The target was the RNA-binding protein KhpA from Bdellovibrio, possibly a single domain of it: MESGGFVDDRMRLAQLLKNIVQEMTSCPGEVEVTFQSGEKTTVYHITVPEGFRGKLIGAQGRNITALRGIIGAMAGNHGFRAVIELVA

The starting nanobody, numbered sequentially along its chain, was: QVQLQESGGGLVQAGGSLRLSCAASGTLVRLHGSGWYRQAPGKEREFVATISSTNIKGYADSVKGRFTISRDNAKNTVYLQMNSLKPEDTAVYYCAVGLLRNPDLLYWGQGTQVTVSS

Computed backbone of the complex, before any changes:
């Protein structure tokens, strides 16, 4: 049985993404992460508690830009493209 | 040591709904990740949906918006709610689970047939 199929890598990045966002925002509630996996691209949807989106984005978008860079590089090493979307 | 019981499959008309269940039992069973795969005749097994122990959910593009995965940790059971079913969803559906102590090793159910008629 093949271990770590295409979904395992995507799930591992989703968990890492959730952990990072939880720490980055210091929000009191659970950060929600859901992903949609296509042939080449996985879209990660992040929901944070009301009022905490600014901490995730950061001044001039620096936080979200850094996060996209790191996650994008990791996804590329596993052969897929990652897109991060913030859900209202 | 881990036994999976799948249920909920069957024959349904297009546009209909089914709910699949996968109950895991055995000595000291604590689920890490779990999910559903499917295989139509003459095709390779394909990913459908997955859910982690931290409630992260993932879906294949082909089922997004129609299928919902969930779990009941007290019962060690994973569910797949399938709505707006299409003939293209016809396949044998397999539950797959990983355990906390060895999360990279997946255990597979025997499969349950889902048939969607036009």
């Amino acid at each position: 049985m093949e271990s770590g199929g295409f979904v395992d890598d995507r799930m591992r990045l989703a968990q890492l993404l959730k952990n990072i966002v939880q720490e980055m925002t210091s929000c009191p509630g659970e950060v929600e992460v859901t992903f949609q996996s296509g042939e080449k691209t996985t879209v990660y949807h992040i929901t944070v508690p009301e009022g905490f989106r600014g901490k995730l984005i950061g001044a001039q978008g620096r936080n979200i830009t850094a996060l996209r860079g790191i996650i994008g590089a990791m996804a590329g090493n596993h052969g897929f493209r990652a897109v991060i979307e913030l859900v209202a | 040591q881990v036994q999976l019981q799948e249920s909920g499959g069957g024959l349904v008309q297009a546009g209909g709904s089914l709910r699949l269940s996968c109950a895991a039992s055995g000595t000291l069973v604590r689920l890490h990740g779990s999910g559903w795969y499917r295989q139509a005749p003459g095709k390779e097994r394909e990913f459908v949906a997955t859910i982690s122990s931290t409630n992260i959910k993932g879906y294949a593009d082909s089922v997004k918006g129609r299928f919902t995965i969930s779990r009941d940790n007290a019962k060690n059971t994973v569910y797949l709610q399938m709505n707006s079913l299409k003939p293209e969803d016809t396949a044998v559906y397999y539950c797959a689970v990983g355990l906390l102590r060895n999360p990279d090793l997946l255990y597979w159910g025997q499969g349950t047939q889902v048939t969607v008629s036009s």

All structures and binding outcomes here were computed predictions, not measurements.

The first round introduced p.Asn55Trp/p.Gly58Thr/p.Leu106Thr into the nanobody. In CDR2, Asn55 had grazed target Val33 and Gly58 had grazed target Phe35, while Leu106 in CDR3 had no steady partner. Predicted affinity fell sharply. No reliable pose emerged, and no single mutation could be blamed.

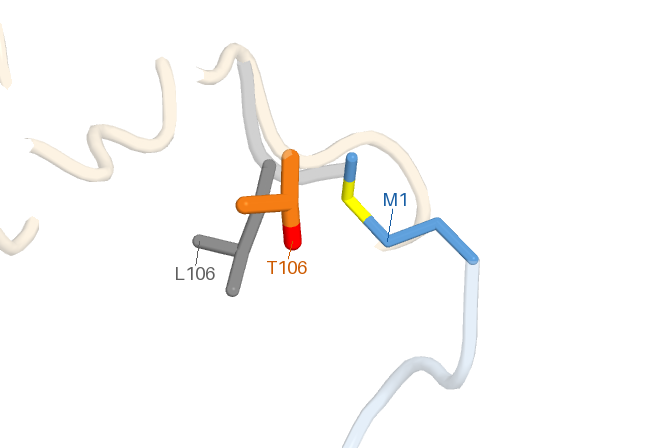
Here p.Leu106Thr is overlaid on the starting pose with target Met1, the old side chain gray, the new one orange and target residues blue. Throughout, dashed lines are the polar contacts of just the one model drawn; the description keeps to bonds found in a majority of the models.

Next, p.Gly58Val alone added a branched side chain beside target Phe35. This was predicted to weaken binding severely, and the complex could not be modelled with confidence. Glycine has no side chain, so the likely explanation was a lack of room.

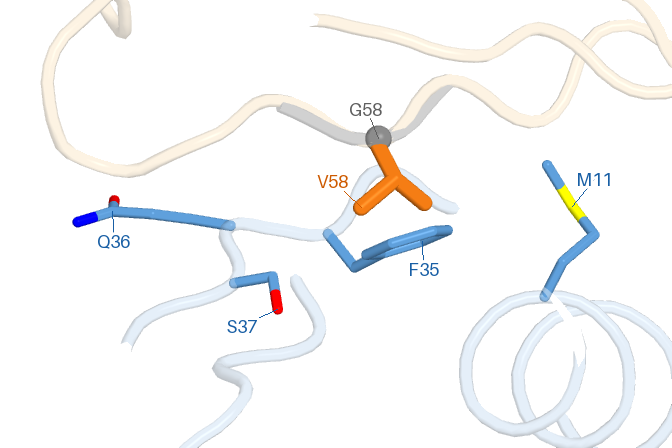
The p.Gly58Val mutation is overlaid on the starting pose with target Met11, Phe35, Gln36 and Ser37.

With p.Thr54Gln/p.Ile56Ser/p.Tyr59His, three CDR2 contacts changed together. Thr54 had hydrogen-bonded to target Gln15 and, through backbone, to Lys18. Ile56 had nestled among target Met11, Ala14, Gln15, Lys18 and Phe35. Tyr59 had rested against target Thr34 and paired backbones with Phe35 and Ser37. Predicted affinity dropped steeply, leaving no trustworthy pose. Putting a small polar serine in a largely hydrophobic site was one plausible cause.

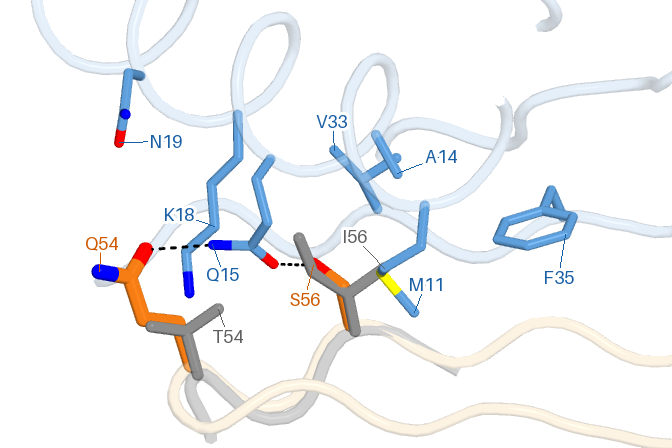
The p.Ile56Ser and p.Thr54Gln mutations appear with target residues including Met11, Gln15, Lys18 and Phe35.

Then p.Tyr59Asn removed only the ring lying against target Thr34. Predicted binding held steady. Asparagine lost that packing but kept both backbone hydrogen bonds, suggesting that the main chain mattered most here.

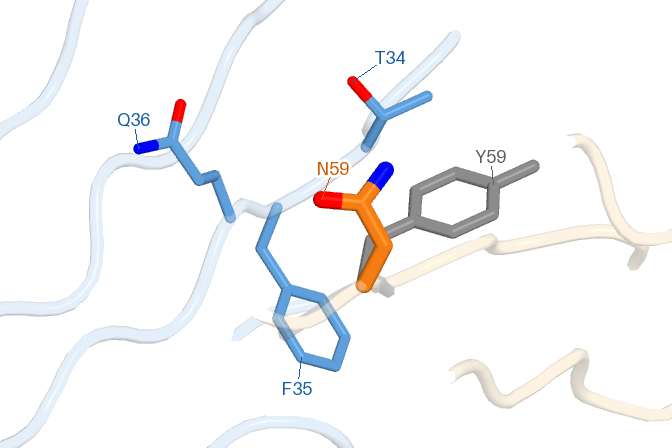
The p.Tyr59Asn mutation appears with target Thr34, Phe35 and Gln36.

The next round, p.Ser52Thr/p.Thr54Asp/p.Gly58Leu, altered the serine touching target Met11, the threonine bonded to target Gln15 and the glycine beside target Phe35. It was predicted to diminish binding greatly. No dependable pose was found, and crowding at binder position 58 may have been enough to explain that.

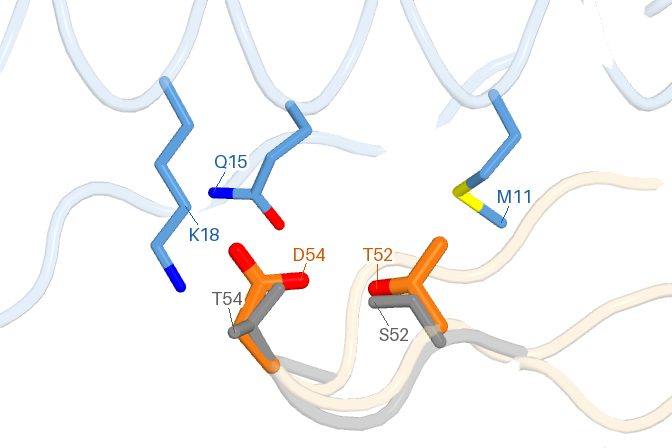
The p.Thr54Asp and p.Ser52Thr mutations are overlaid on the starting pose with target Met11, Gln15 and Lys18.

In p.Ile56Val/p.Gly58Arg/p.Leu106Ala, the isoleucine between the target's helix and strand shrank, the glycine by target Phe35 grew, and the unengaged leucine was trimmed. Predicted affinity plunged, and the pose became uncertain. Because Gly58 also changed, this said little about valine at position 56.

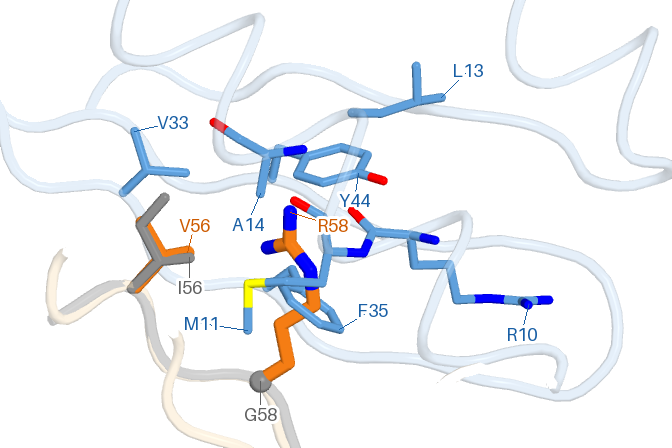
The p.Ile56Val and p.Gly58Arg mutations are overlaid on the starting pose with target residues including Met11, Ala14 and Phe35.

Then came p.Thr54Trp/p.Lys57Trp/p.Leu106Gly. Thr54 had bonded to the target helix, Lys57 had paired its backbone with target Phe35, and Leu106 had no stable contact. The combination was predicted to weaken binding greatly. Trp54 leaned on target Gln15 and Lys18 without either hydrogen bond. Trp57 lay against target Glu32 and Thr34 and added a backbone bond to Val33, while Gly106 brushed target Phe6. The added contacts apparently could not offset the cost, perhaps that of the lost hydrogen bonds.

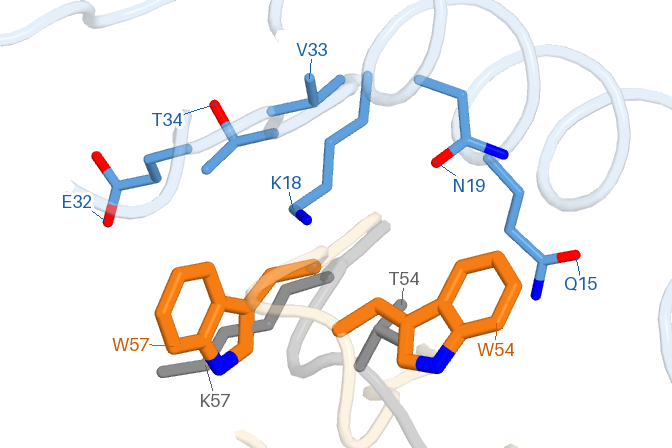
The p.Lys57Trp and p.Thr54Trp mutations appear with target residues including Gln15, Lys18, Glu32 and Thr34.

The following round combined p.Gly33Leu/p.Lys57Arg/p.Tyr59Phe. Gly33 in CDR1 had no steady contact, whereas Lys57 and Tyr59 ran along the target strand. Predicted affinity rose, and this design became the current lead. Leu33 reached target Phe6 and Met11, and binder Thr50 and Ala96 also met Phe6. Arg57 added a salt bridge to target Glu32 and a hydrogen bond to Thr34, while Phe59 kept tyrosine's contacts. Either hydrophobic filling or the new polar bonds could have helped.

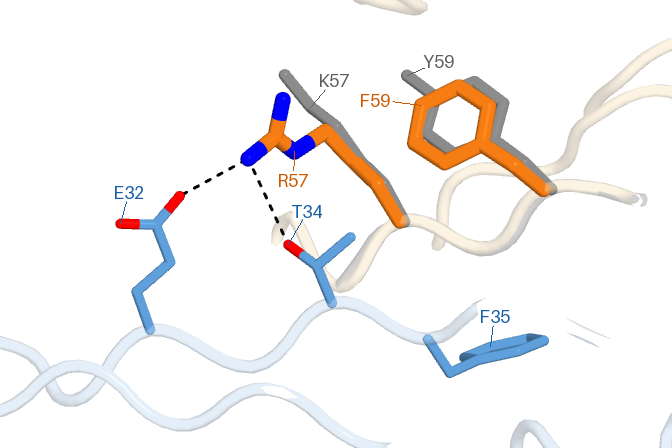
The p.Tyr59Phe and p.Lys57Arg mutations appear with target Glu32, Thr34 and Phe35.

On that background, p.Phe59Ile replaced the ring against target Thr34. Predicted affinity barely moved. Isoleucine touched target Gln36 instead and kept the backbone bonds, again suggesting a tolerant position. The current lead kept Phe59.

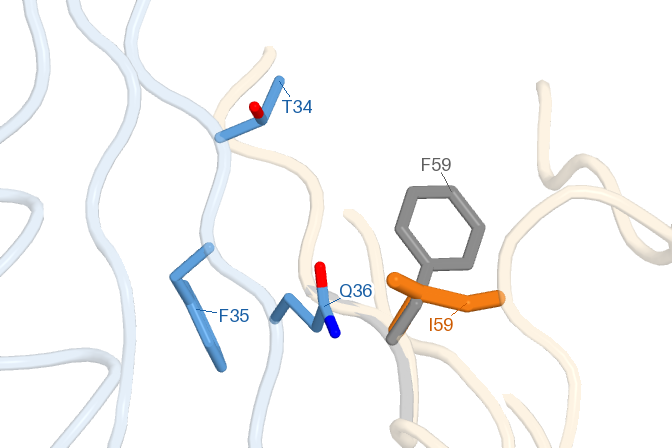
The p.Phe59Ile mutation appears with target Thr34, Phe35 and Gln36.

The reversion p.Arg57Lys removed the arginine bonded to target Glu32 and Thr34. Binding was predicted to stay about the same, so Arg57 remained. Lysine kept only the backbone bond to target Phe35, implying that arginine's extra bonds contributed little.

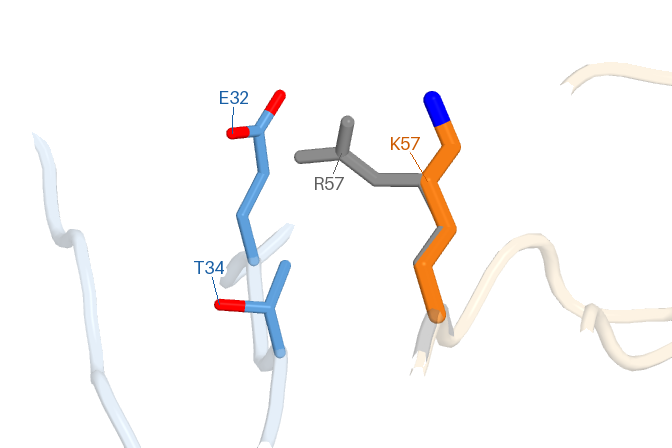
The p.Arg57Lys mutation appears with target Glu32 and Thr34.

In CDR3, p.Val97Thr changed a residue with no regular target partner. Predicted binding was essentially unchanged, and the mutation was not kept. The similarly sized threonine merely skimmed target Phe6, probably too lightly to matter.

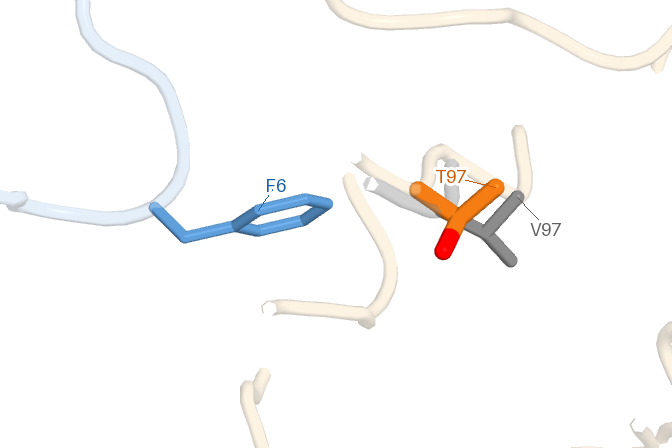
The p.Val97Thr mutation appears with target Phe6.

Back in CDR2, p.Thr54Ile removed the hydroxyl facing target Gln15. Predicted affinity fell. Isoleucine kept the backbone bond to target Lys18 but lost both the hydrogen bond and the packing with Gln15, which suggested that this spot suited a small polar partner. Elsewhere, binder Tyr37, Thr50 and Ala96 lost touch with target Phe6.

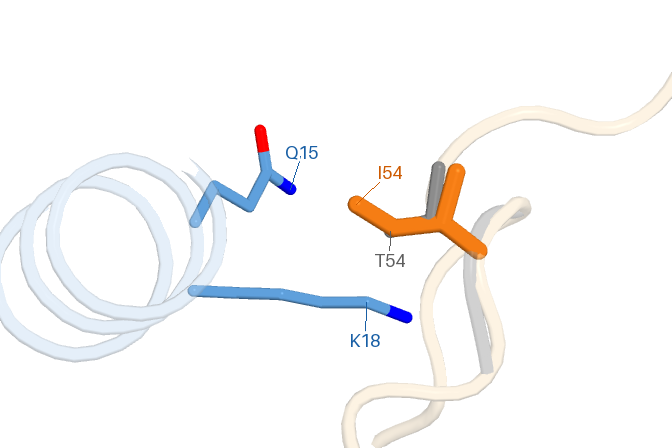
The p.Thr54Ile mutation appears with target Gln15 and Lys18.

Next, p.Gly98Arg put a long, positive side chain at a CDR3 position that had lacked steady contacts. It was predicted to boost binding and joined the current lead. Arg98 formed a salt bridge with target Asp8, the likeliest reason, and binder Asp61 gained a hydrogen bond to the backbone of target Gly38. The same Phe6 contacts vanished as in the previous round, so they seemed dispensable.

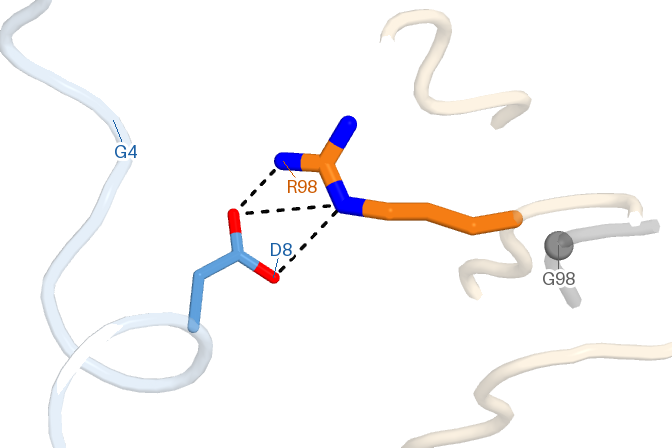
The p.Gly98Arg mutation appears with target Gly4 and Asp8.

With p.Gly58Met, the glycine beside target Phe35 received a flexible, unbranched side chain. Predicted affinity collapsed, and no convincing pose remained. Flexibility apparently could not make up for the shortage of space.

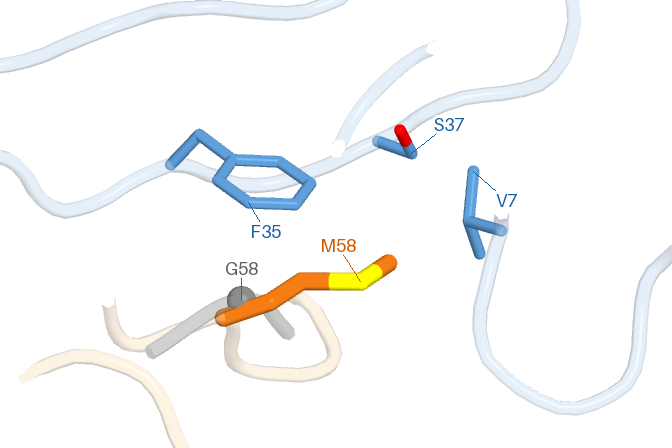
The p.Gly58Met mutation appears with target Val7, Phe35 and Ser37.

Then p.Leu33Phe enlarged the residue resting on target Met11. This was predicted to diminish binding drastically. Phenylalanine made no lasting target contact, and binder Asp61 lost its packing with target Ser37 and its new bond to Gly38. The rigid ring probably could not fit where leucine had.

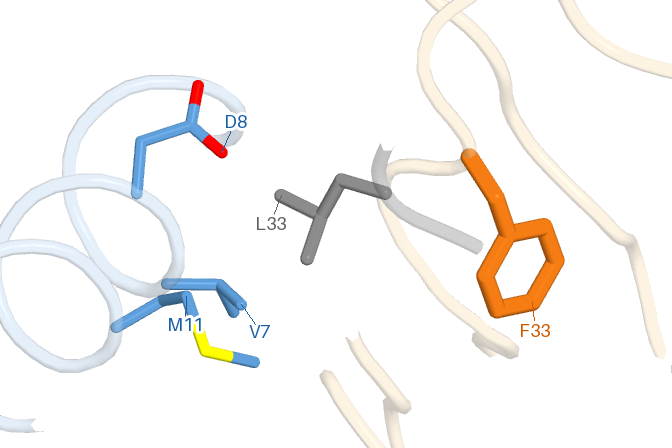
The p.Leu33Phe mutation appears with target Val7, Asp8 and Met11.

The mutation p.Leu106Glu placed a negative charge at a CDR3 position without a steady partner. Predicted affinity stayed level, and Leu106 was retained. Glutamate only grazed target Gly4, consistent with a peripheral site.

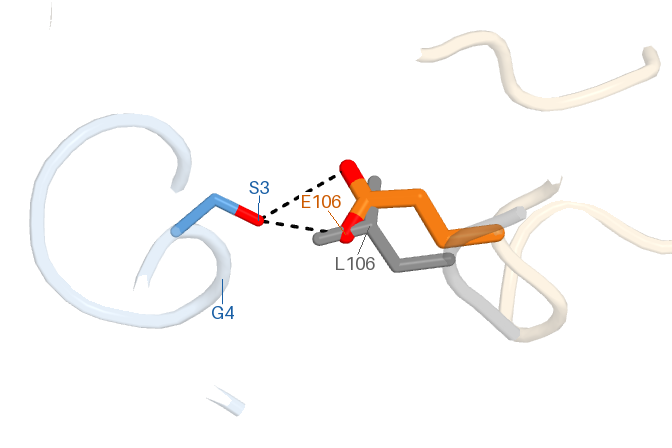
The p.Leu106Glu mutation appears with target Ser3 and Gly4.

With p.Phe59Tyr, a hydroxyl returned to the residue pairing with target Phe35 and Ser37. Predicted binding showed no clear change, and Phe59 stayed. Both backbone bonds persisted. Since reverting position 57 or 59 made little difference, Leu33 was the probable source of their shared gain, although it was never introduced alone.

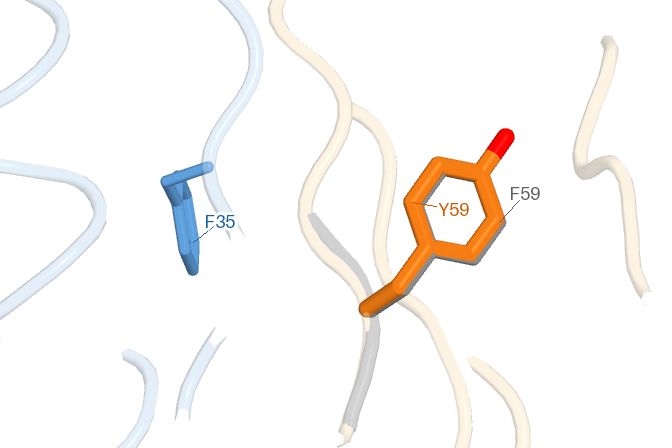
The p.Phe59Tyr mutation appears with target Phe35.

The best design carried p.Gly33Leu/p.Lys57Arg/p.Tyr59Phe/p.Gly98Arg. It had a confidently modelled interface and was predicted to bind far more strongly than the starting nanobody.

Its sequence was: QVQLQESGGGLVQAGGSLRLSCAASGTLVRLHLSGWYRQAPGKEREFVATISSTNIRGFADSVKGRFTISRDNAKNTVYLQMNSLKPEDTAVYYCAVRLLRNPDLLYWGQGTQVTVSS

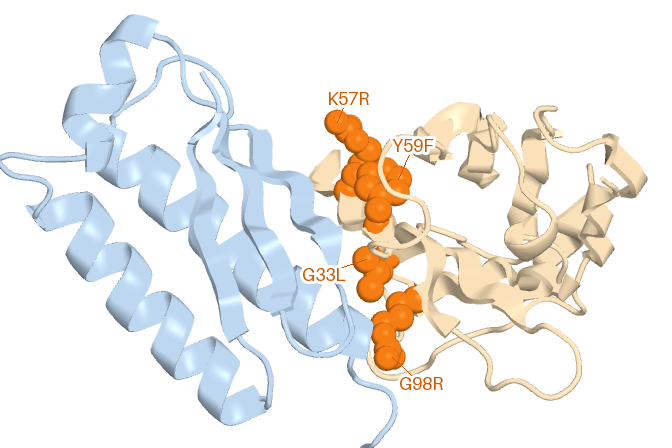
The whole complex shows the target in pale blue and the binder in pale orange, with side chains that differ from the start as orange spheres.

Overall, the predictions favored a binder that paired with the target's strand while covering the neighboring helix. Binder positions 57, 59 and 61 supplied backbone bonds to target Phe35 and Ser37, with some side-chain freedom at 57 and 59. Framework Asp61 and Lys64 hydrogen-bonded to target Gln36, and Tyr37, Phe47 and Thr50 covered target Val7, though none of these binder residues was varied.

Along the helix, the models favored leucine at binder position 33 against target Met11, threonine at 54 for target Gln15, and arginine at 98 opposite target Asp8. Hydrophobic Ile56 bridged helix and strand, although it was never changed alone. The predictions argued against a bulky ring at 33, against giving up the hydroxyl at 54, and most consistently against replacing Gly58.